# Sequence changes in a minibinder against a bacterial glycosyltransferase family 1 protein

The target is a bacterial glycosyltransferase family 1 protein.

Target sequence: MKVLFLHSNRVDYLSEGLFHGLRVLLGSDCVDVPRHDSMYAPLTDSFRSRLRGGGFTLYGLLEDIPELAEARYFWEIDLDSYDLIVIANIWEQWQLFEKLSSRVKPEKMVILDGQDPPPIFPYSYSNLLKRPWLFFTSISQSKYFKREMFNGVYSRKLDRVLPLQLHKWIPSPKNIIPISFSIPEEKIWEENKNNKIKDFPVYMVDKEVADNISKSVFSDIRSDNYCFFSEEEYYSDLRQSRFGITTKRGGWDCLRHYELAANGCVLCFRDLDLKPKNCAPHGLNESNCIIYHNYQELIEKTSSLTTEEYLKLQEASYKWIKINSTKVRAKEFLQACSEF

Starting binder sequence: RQYPFEFSTSDGQPLPPALADLLLNADDGELTFEEILRRLPEDPDEPGKVRYSDLLRFAEDLDDLSAFEAEGGDDDEFDRRFQAIIDRHLRPR

Here is the predicted structure of the unmutated complex.
Amino acid sequence: MKVLFLHSNRVDYLSEGLFHGLRVLLGSDCVDVPRHDSMYAPLTDSFRSRLRGGGFTLYGLLEDIPELAEARYFWEIDLDSYDLIVIANIWEQWQLFEKLSSRVKPEKMVILDGQDPPPIFPYSYSNLLKRPWLFFTSISQSKYFKREMFNGVYSRKLDRVLPLQLHKWIPSPKNIIPISFSIPEEKIWEENKNNKIKDFPVYMVDKEVADNISKSVFSDIRSDNYCFFSEEEYYSDLRQSRFGITTKRGGWDCLRHYELAANGCVLCFRDLDLKPKNCAPHGLNESNCIIYHNYQELIEKTSSLTTEEYLKLQEASYKWIKINSTKVRAKEFLQACSEF
Amino acid sequence: RQYPFEFSTSDGQPLPPALADLLLNADDGELTFEEILRRLPEDPDEPGKVRYSDLLRFAEDLDDLSAFEAEGGDDDEFDRRFQAIIDRHLRPR
């Protein structure tokens, strides 16, 4: 199978993780256009420090394939040679999608939507007014992989009040396929879990929890332009910690969930029971993580665990992360692309 | 089909037929499209009509508010911003 991977210049953990997995499976049969420089080893420390979140987890891991330079240069002439054409960020690349849709069958074009907002492209009020023709394009005929899948919800609060309730225009989910972030297999820690010497890591995305734990710091390391940890320091802190604290941010799916599980933490996930069923992350529940709604509940649940109960959760969390590698995600993606 | 009220064309374009069809099938919120058109400022050059650009600016503010909500914005701040958008764009009832 030969895949053309058309990515944007924007940070997009969904498309980046999927590209990594596709390269692991397909090698030179997955062609990135333009060349996705941040994914290839080696990265200079200067380049890595400019990446979102200090360039952790996803970046600088792939071996370069210099022979692809010609395929990249002629990619548009050679469109018919590909079995799949991936539009990696539909919100940034909709004009590219329109350009190619006159030349490529909808069955060969695959759309990724890794954005935090629930709406499906193009469904927004400004697009309705500025670009109404997009509502009638061939986008609905192509497979659409949605990370933050809210079953046609535009806004929890506005959907009842506003005219042109956009959720009523969003297509049925039969053509919209849920997908989630993933983590490279080489980042999944497989050694002895006996290195757990504290309950919680230094970094906490949950401000209420961080404020109540004396040696913890409220930090959203993924959005901090001045990252305080190297990846090695970040992973070492997680490996020493029994639990990892995570929440929804702009979206429910965050690379942090996968990093925590990959480093042997039992996830403590705030308000996970409020997540829409088909929205990423998938496969998390009380059998493999702890759901909490406030600091007191977190402490009650974590402090009441026996050693046997903790180890059961940790093993379940490990099983969860093993099926959420970039390689597994890419296999699932390719299988879904072959279905009618 | 005839849409039950007139959209402004004063900004240079008639309402696209595709948008008119969408509006005929979807105007059932608590704040109807008819009420919004009635409460937007009248075009000084064409009384009884609204400028398309004024409708567009209202829509852009609503999209920004939806993004604020999606980013985990505070519920009380959401309500304040929504009311501010209504007050900014729409005349009182």

All structures and binding outcomes described here are computed predictions, not experimental measurements.

## Step 1: T32F/D63Y

T32F/D63Y is predicted to diminish binding sharply relative to the starting sequence, which remains the parent. Binder D63, in helix 3, hydrogen-bonds to target S126 and Y154 and to the backbone of Y125 and S126, whereas binder loop residue T32 only grazes target P163. The variant cannot be placed reliably. A bulky tyrosine probably cannot reproduce the bonds of a compact carboxylate, although T32F may also contribute.

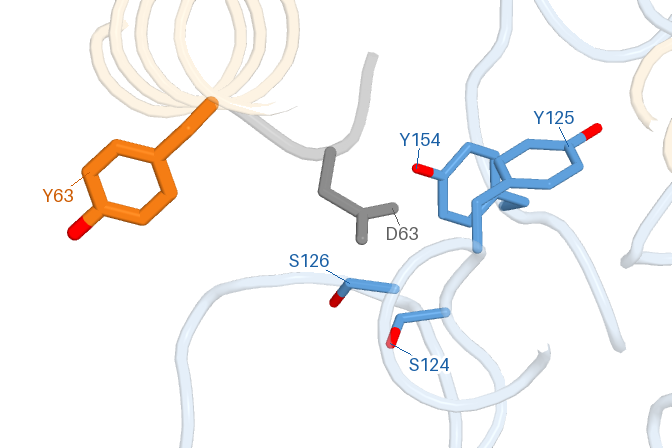
Binder D63Y overlaid on the parent pose, with the old side chain gray, the new one orange and target S124, Y125, S126 and Y154 blue. Dashes in these pictures mark polar contacts in a single prediction; the description keeps to bonds found in a majority of the models.

## Step 2: A26Y/L31F/Y52R

With A26Y/L31F/Y52R, predicted binding is reduced. In the parent sequence, binder loop residues A26 and L31 rest against target L164 and V161, and binder Y52 in helix 3 touches target L129 and hydrogen-bonds to its backbone. No dependable complex emerges. Larger rings may crowd the loop, and arginine may suit the nonpolar contact poorly.

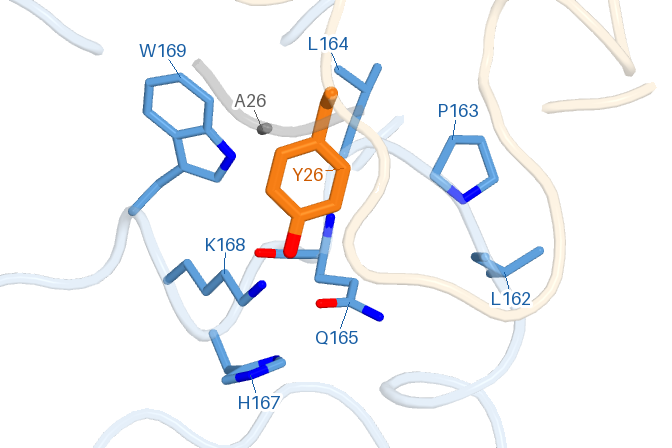
Binder A26Y overlaid on the parent pose, near target L164, Q165, K168 and W169.

## Step 3: D63V/F78D

The D63V/F78D variant is predicted to bind far worse, and its position on the target is uncertain. Valine cannot form the side-chain hydrogen bonds of binder D63. In helix 4, aspartate puts a charge where the ring of binder F78 lies against target K157 and L158. Either mismatch could explain the loss.

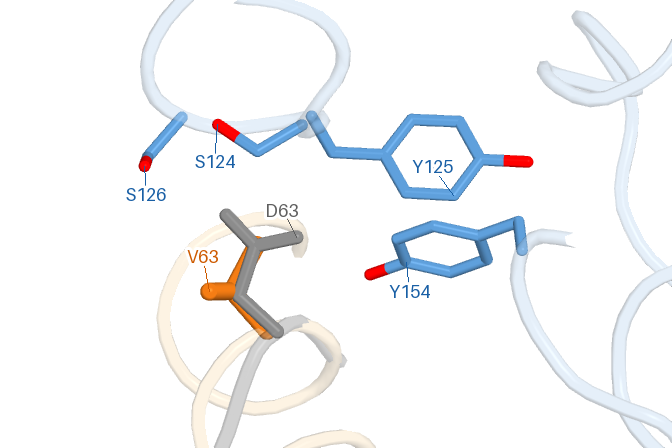
Binder D63V overlaid on the parent pose, with target S124, Y125, S126 and Y154.

## Step 4: L62A/F82Y

L62A/F82Y is predicted to diminish binding. Binder L62 in helix 3 contacts target L162, and binder F82 in helix 4 covers target L158 and V161. The new contacts cannot be assigned, but alanine plausibly leaves a gap, while tyrosine brings a hydroxyl to a hydrophobic surface.

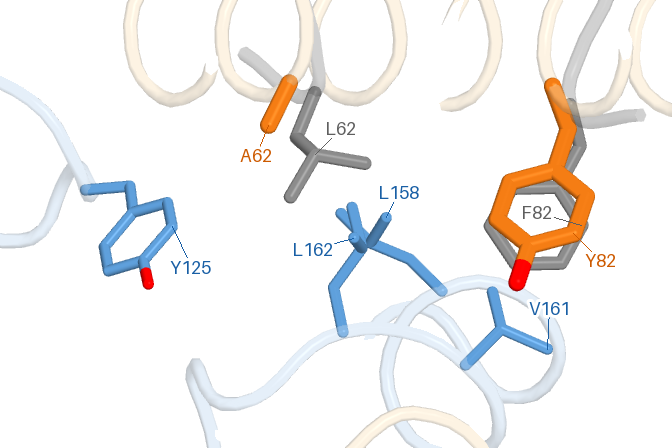
Binder L62A/F82Y with target Y125, L158, V161 and L162.

## Step 5: L23F/F78Y

Predicted binding is greatly reduced by L23F/F78Y. The parent sequence sets L23, in helix 1, against target L164, and its F78 against target K157 and L158. The variant has no trustworthy bound model. Extra bulk in helix 1 or a poorly accommodated hydroxyl in helix 4 could be responsible.

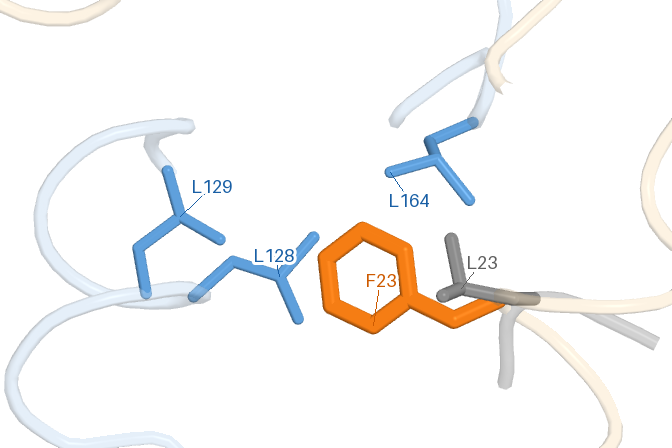
Binder L23F overlaid on the parent pose, with target L128, L129 and L164.

## Step 6: L19K/E69R

The L19K/E69R variant is predicted to bind much worse and has no well-defined placement. Binder L19 in helix 1 originally meets the nonpolar target residues L128 and P132. Binder E69 in helix 3 hydrogen-bonds to target S155 and the backbone of R156 and K157. Positive charge seems ill suited to both sites, as lysine is costly to bury and arginine cannot replace a hydrogen-bond acceptor.

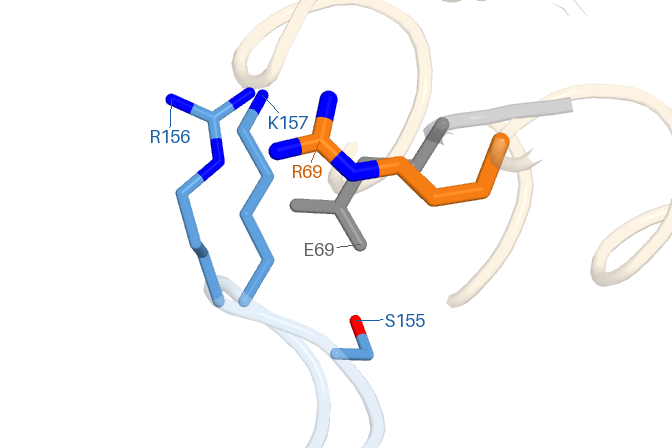
Binder E69R overlaid on the parent pose, with target S155, R156 and K157.

## Step 7: A20Y/I36V/E69A

A20Y/I36V/E69A is predicted to diminish binding severely. Binder A20 in helix 1 has no persistent partner, while binder I36 in helix 2 touches target P163. Alanine removes the carboxylate that links binder position 69 to target S155–K157. That is a plausible cause, but the complex is unresolved and the other changes cannot be excluded.

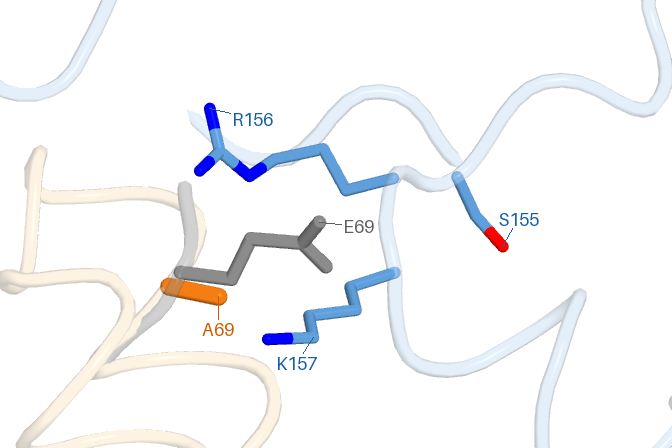
Binder E69A with target S155, R156 and K157.

## Step 8: L31S/E60D/D63N

For L31S/E60D/D63N, predicted binding is strongly reduced. Binder L31 meets target V161 through both packing and a backbone hydrogen bond, and binder E60 in helix 3 forms a salt bridge with target K130. Serine offers less nonpolar surface, aspartate has a shorter reach, and asparagine removes the charge of binder D63. Which matters most is unclear, and no reliable structure is available.

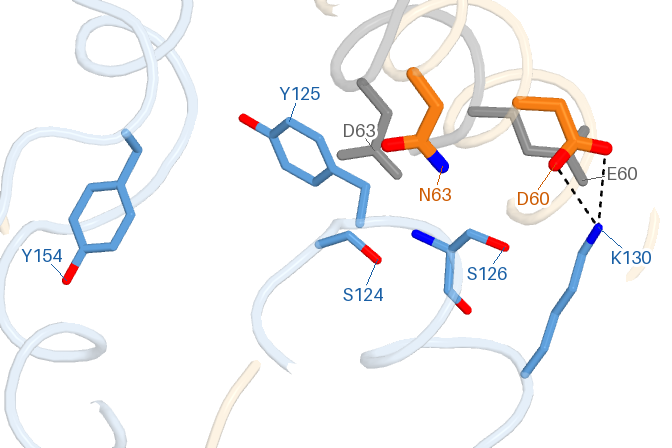
Binder E60D/D63N with target S124, Y125, S126, K130 and Y154.

## Step 9: D63K/E69Q

The D63K/E69Q variant is predicted to bind far worse, with no settled binding geometry. Both changes remove helix 3 carboxylates that hydrogen-bond to the target backbone. Lysine cannot accept such bonds and glutamine generally accepts them more weakly, so both polar anchors may be compromised.

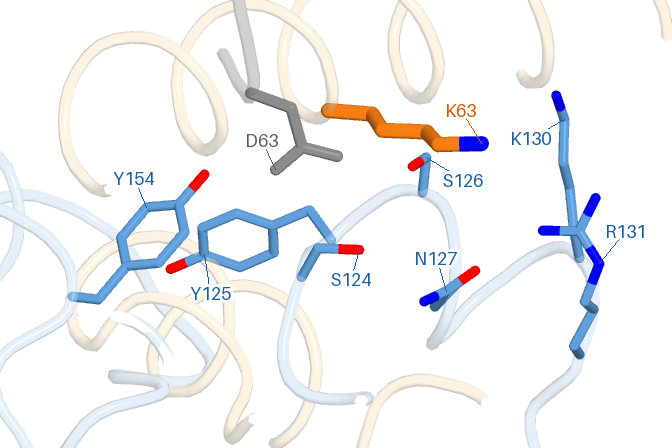
Binder D63K overlaid on the parent pose, near target Y125, S126, K130, R131 and Y154.

## Step 10: L23S/T32I/D79Q

Predicted binding is much reduced with L23S/T32I/D79Q, so the starting sequence is still the parent. Serine replaces the binder leucine facing target L164, isoleucine enters a loop site only brushing target P163, and glutamine removes the helix 4 charge paired with target K157. Lost packing or lost charge pairing may be the cause, although the variant's placement is too uncertain to tell.

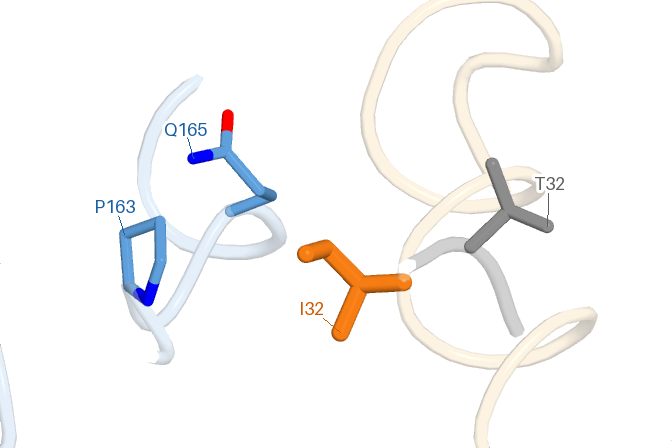
Binder T32I with target P163 and Q165.

## Step 11: L22F/L23F

L22F/L23F is predicted to boost binding, and the variant becomes the parent sequence. In helix 1, binder L22 contacts target W169, whereas its replacement reaches target L128, L129 and L164. Binder F23 keeps no steady contact. Nearby, binder P16 gains target K130, and binder P17 and A18 gain target W133. The salt bridge from binder D28 to target K168 is lost, as are the bonds from binder E69 to the target backbone.

Broader hydrophobic coverage appears to outweigh these losses, although neither change is tested alone. The tolerance of L23F here casts suspicion on F78Y in step 5, unless L22F compensates for its neighbor.

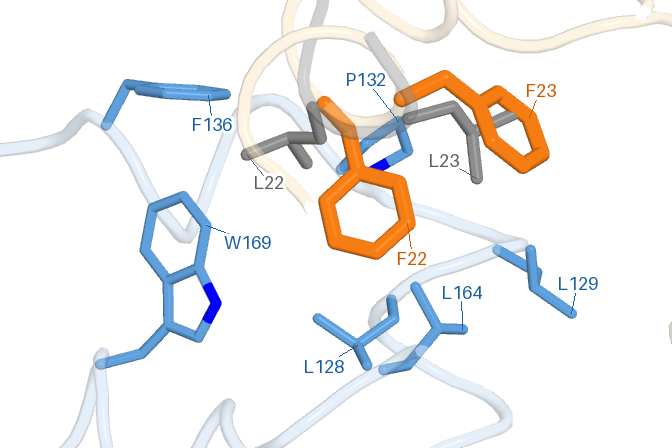
Binder L22F/L23F, with the earlier binder overlaid on the new pose, near target L128, L129, L164 and W169.

## Step 12: L65E/F82L

The L65E/F82L variant is predicted to bind far worse than the new parent sequence. Binder L65 in helix 3 and F82 in helix 4 both lie against target L158, and the latter also meets target V161. No credible pose results. Adding a charge and removing a ring probably weakens this hydrophobic cluster.

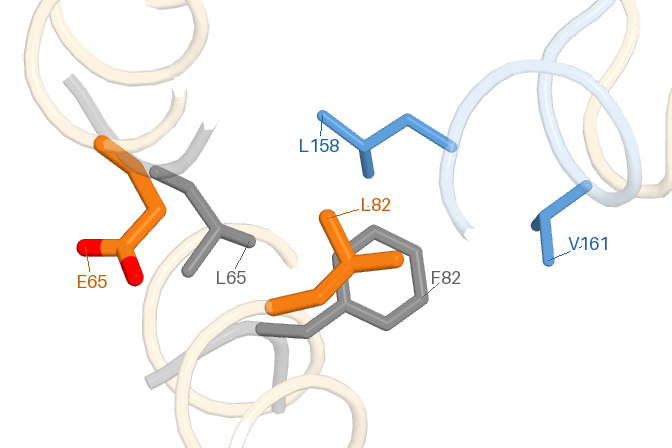
Binder L65E/F82L overlaid on the parent pose, with target L158 and V161.

## Step 13: D21E/E60R

With D21E/E60R, predicted binding is improved, and both changes are carried forward. Beforehand, binder D21 in helix 1 touches target F136 and binder E60 pairs with target K130. Neither replacement has a lasting contact in this model, while binder S66 gains a hydrogen bond to the backbone of target S155. These contacts do not readily explain the improvement, but the salt bridge appears dispensable.

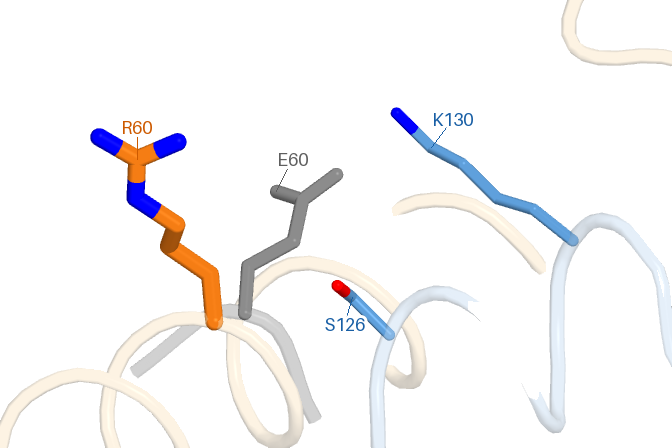
Binder E60R with target S126 and K130.

## Step 14: L19F/F33I

L19F/F33I is predicted to diminish binding and is not kept. Binder L19 has no steady contact in this parent sequence, and phenylalanine only skims target L129. In helix 2, binder I33 touches target P163 just as the original ring does. Elsewhere, binder F22 trades target L129 for F136 and W169, and binder D28 and A59 lose contact with target Q165 and S126, respectively. The penalty may therefore reflect a shift in the surrounding packing.

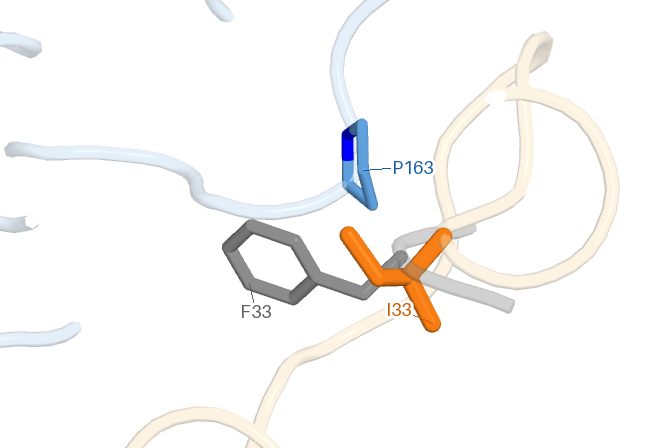
Binder F33I with target P163.

## Step 15: F22W/L62F/A70I

The F22W/L62F/A70I variant is predicted to bind better and becomes the parent sequence. Binder W22 retains target L128, L129, P132 and L164 and adds W169. Binder F62 keeps target L158 and L162 and adds Y125. In helix 3, binder I70 extends beyond target P118 to F150, V153 and Y154. The backbone hydrogen bond to target Q165 passes from binder D28 to D27, and binder A59 loses target S126.

Each larger side chain seems to cover more nonpolar surface without giving up its partners, although their individual contributions are unknown.

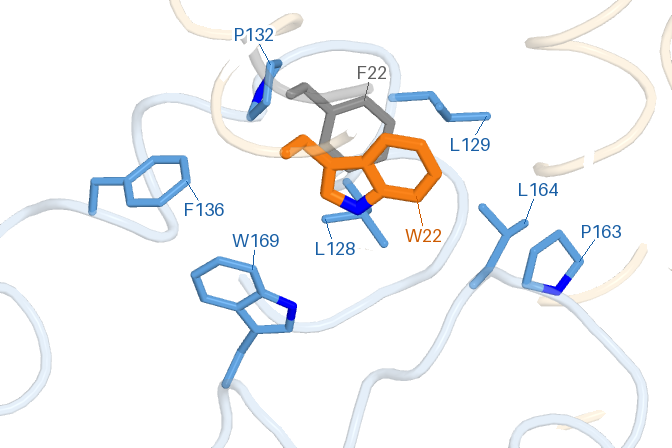
Binder F22W near target L128, L129, P132, L164 and W169.

## Step 16: P16D/A59F/S66D

Predicted binding is sharply reduced by P16D/A59F/S66D, so the parent sequence stands. Binder loop residue P16 lies against target K130, P132 and W133, and aspartate holds none of them. In helix 3, binder F59 meets target Y125 and L129, as alanine already does. Binder S66D exchanges target Y125 and the S155 backbone bond for target L158 and a hydrogen bond to H167. Binder L65 also loses target L158, while binder D79 gains a salt bridge with target K157. The lost proline contacts and a charge beside leucine are both plausible costs.

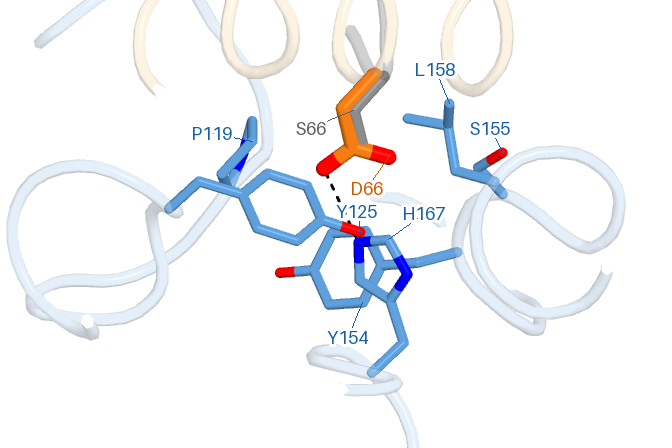
Binder S66D near target Y125, S155, L158 and H167.

## Step 17: L19F/A59F

The L19F/A59F variant is predicted to bind worse and is set aside. Binder L19 only grazes target L129 and P132, whereas phenylalanine engages target P132, F136 and W169. Binder F59 adds target P163 and L164 to Y125 and L129, while binder P16 loses target K130. The added contacts do not explain the decline, though crowding might. Each change also appears in an earlier unfavorable variant, but neither is tested alone.

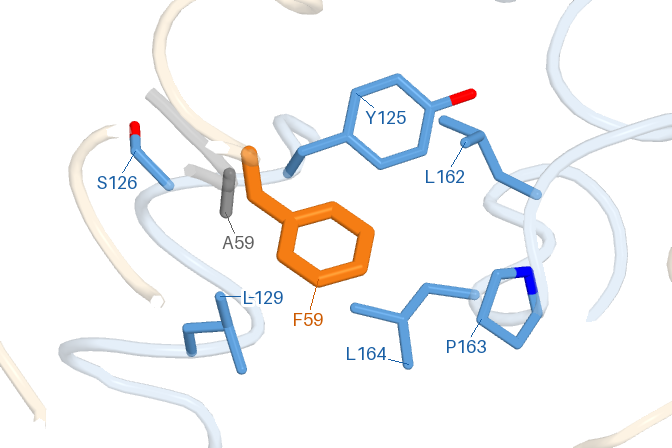
Binder A59F near target Y125, L129, P163 and L164.

## Final design and target preferences

The best design comes from step 15. It carries D21E/L22W/L23F/E60R/L62F/A70I and is predicted to bind far better than the starting sequence, with a confidently modelled interface.

Final binder sequence: RQYPFEFSTSDGQPLPPALAEWFLNADDGELTFEEILRRLPEDPDEPGKVRYSDLLRFARDFDDLSAFEIEGGDDDEFDRRFQAIIDRHLRPR

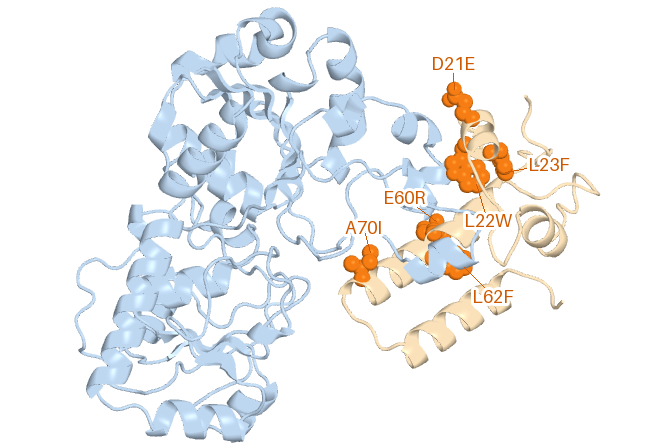
The final complex, with the target pale blue, the binder pale orange and side chains that differ from the start as orange spheres.

The predictions favor broad hydrophobic coverage from particular binder positions. A large aromatic at 22 spans target L128, L129, P132, L164 and W169. Phenylalanine at binder 62 bridges target Y125, L158 and L162, and isoleucine at binder 70 covers target P118, F150, V153 and Y154. The favored designs also keep binder P16 against target P132 and W133, binder F33 and I36 against target P163, and binder L65, F78 and F82 around target L158.

Among polar contacts, the models favor keeping binder D63 at target Y125 and S126, binder S66 and E69 at target S155, and the backbone pairing of binder E30 and L31 with target R160 and V161. The salt bridge from binder position 60 appears unnecessary.

Because the changes come in groups, the cautions are inferences. The predictions disfavor replacing binder D63 or E69, placing charges at nonpolar binder positions 16, 19, 65 and 78, and introducing phenylalanine at binder 19 or 59, even where it touches more of the target.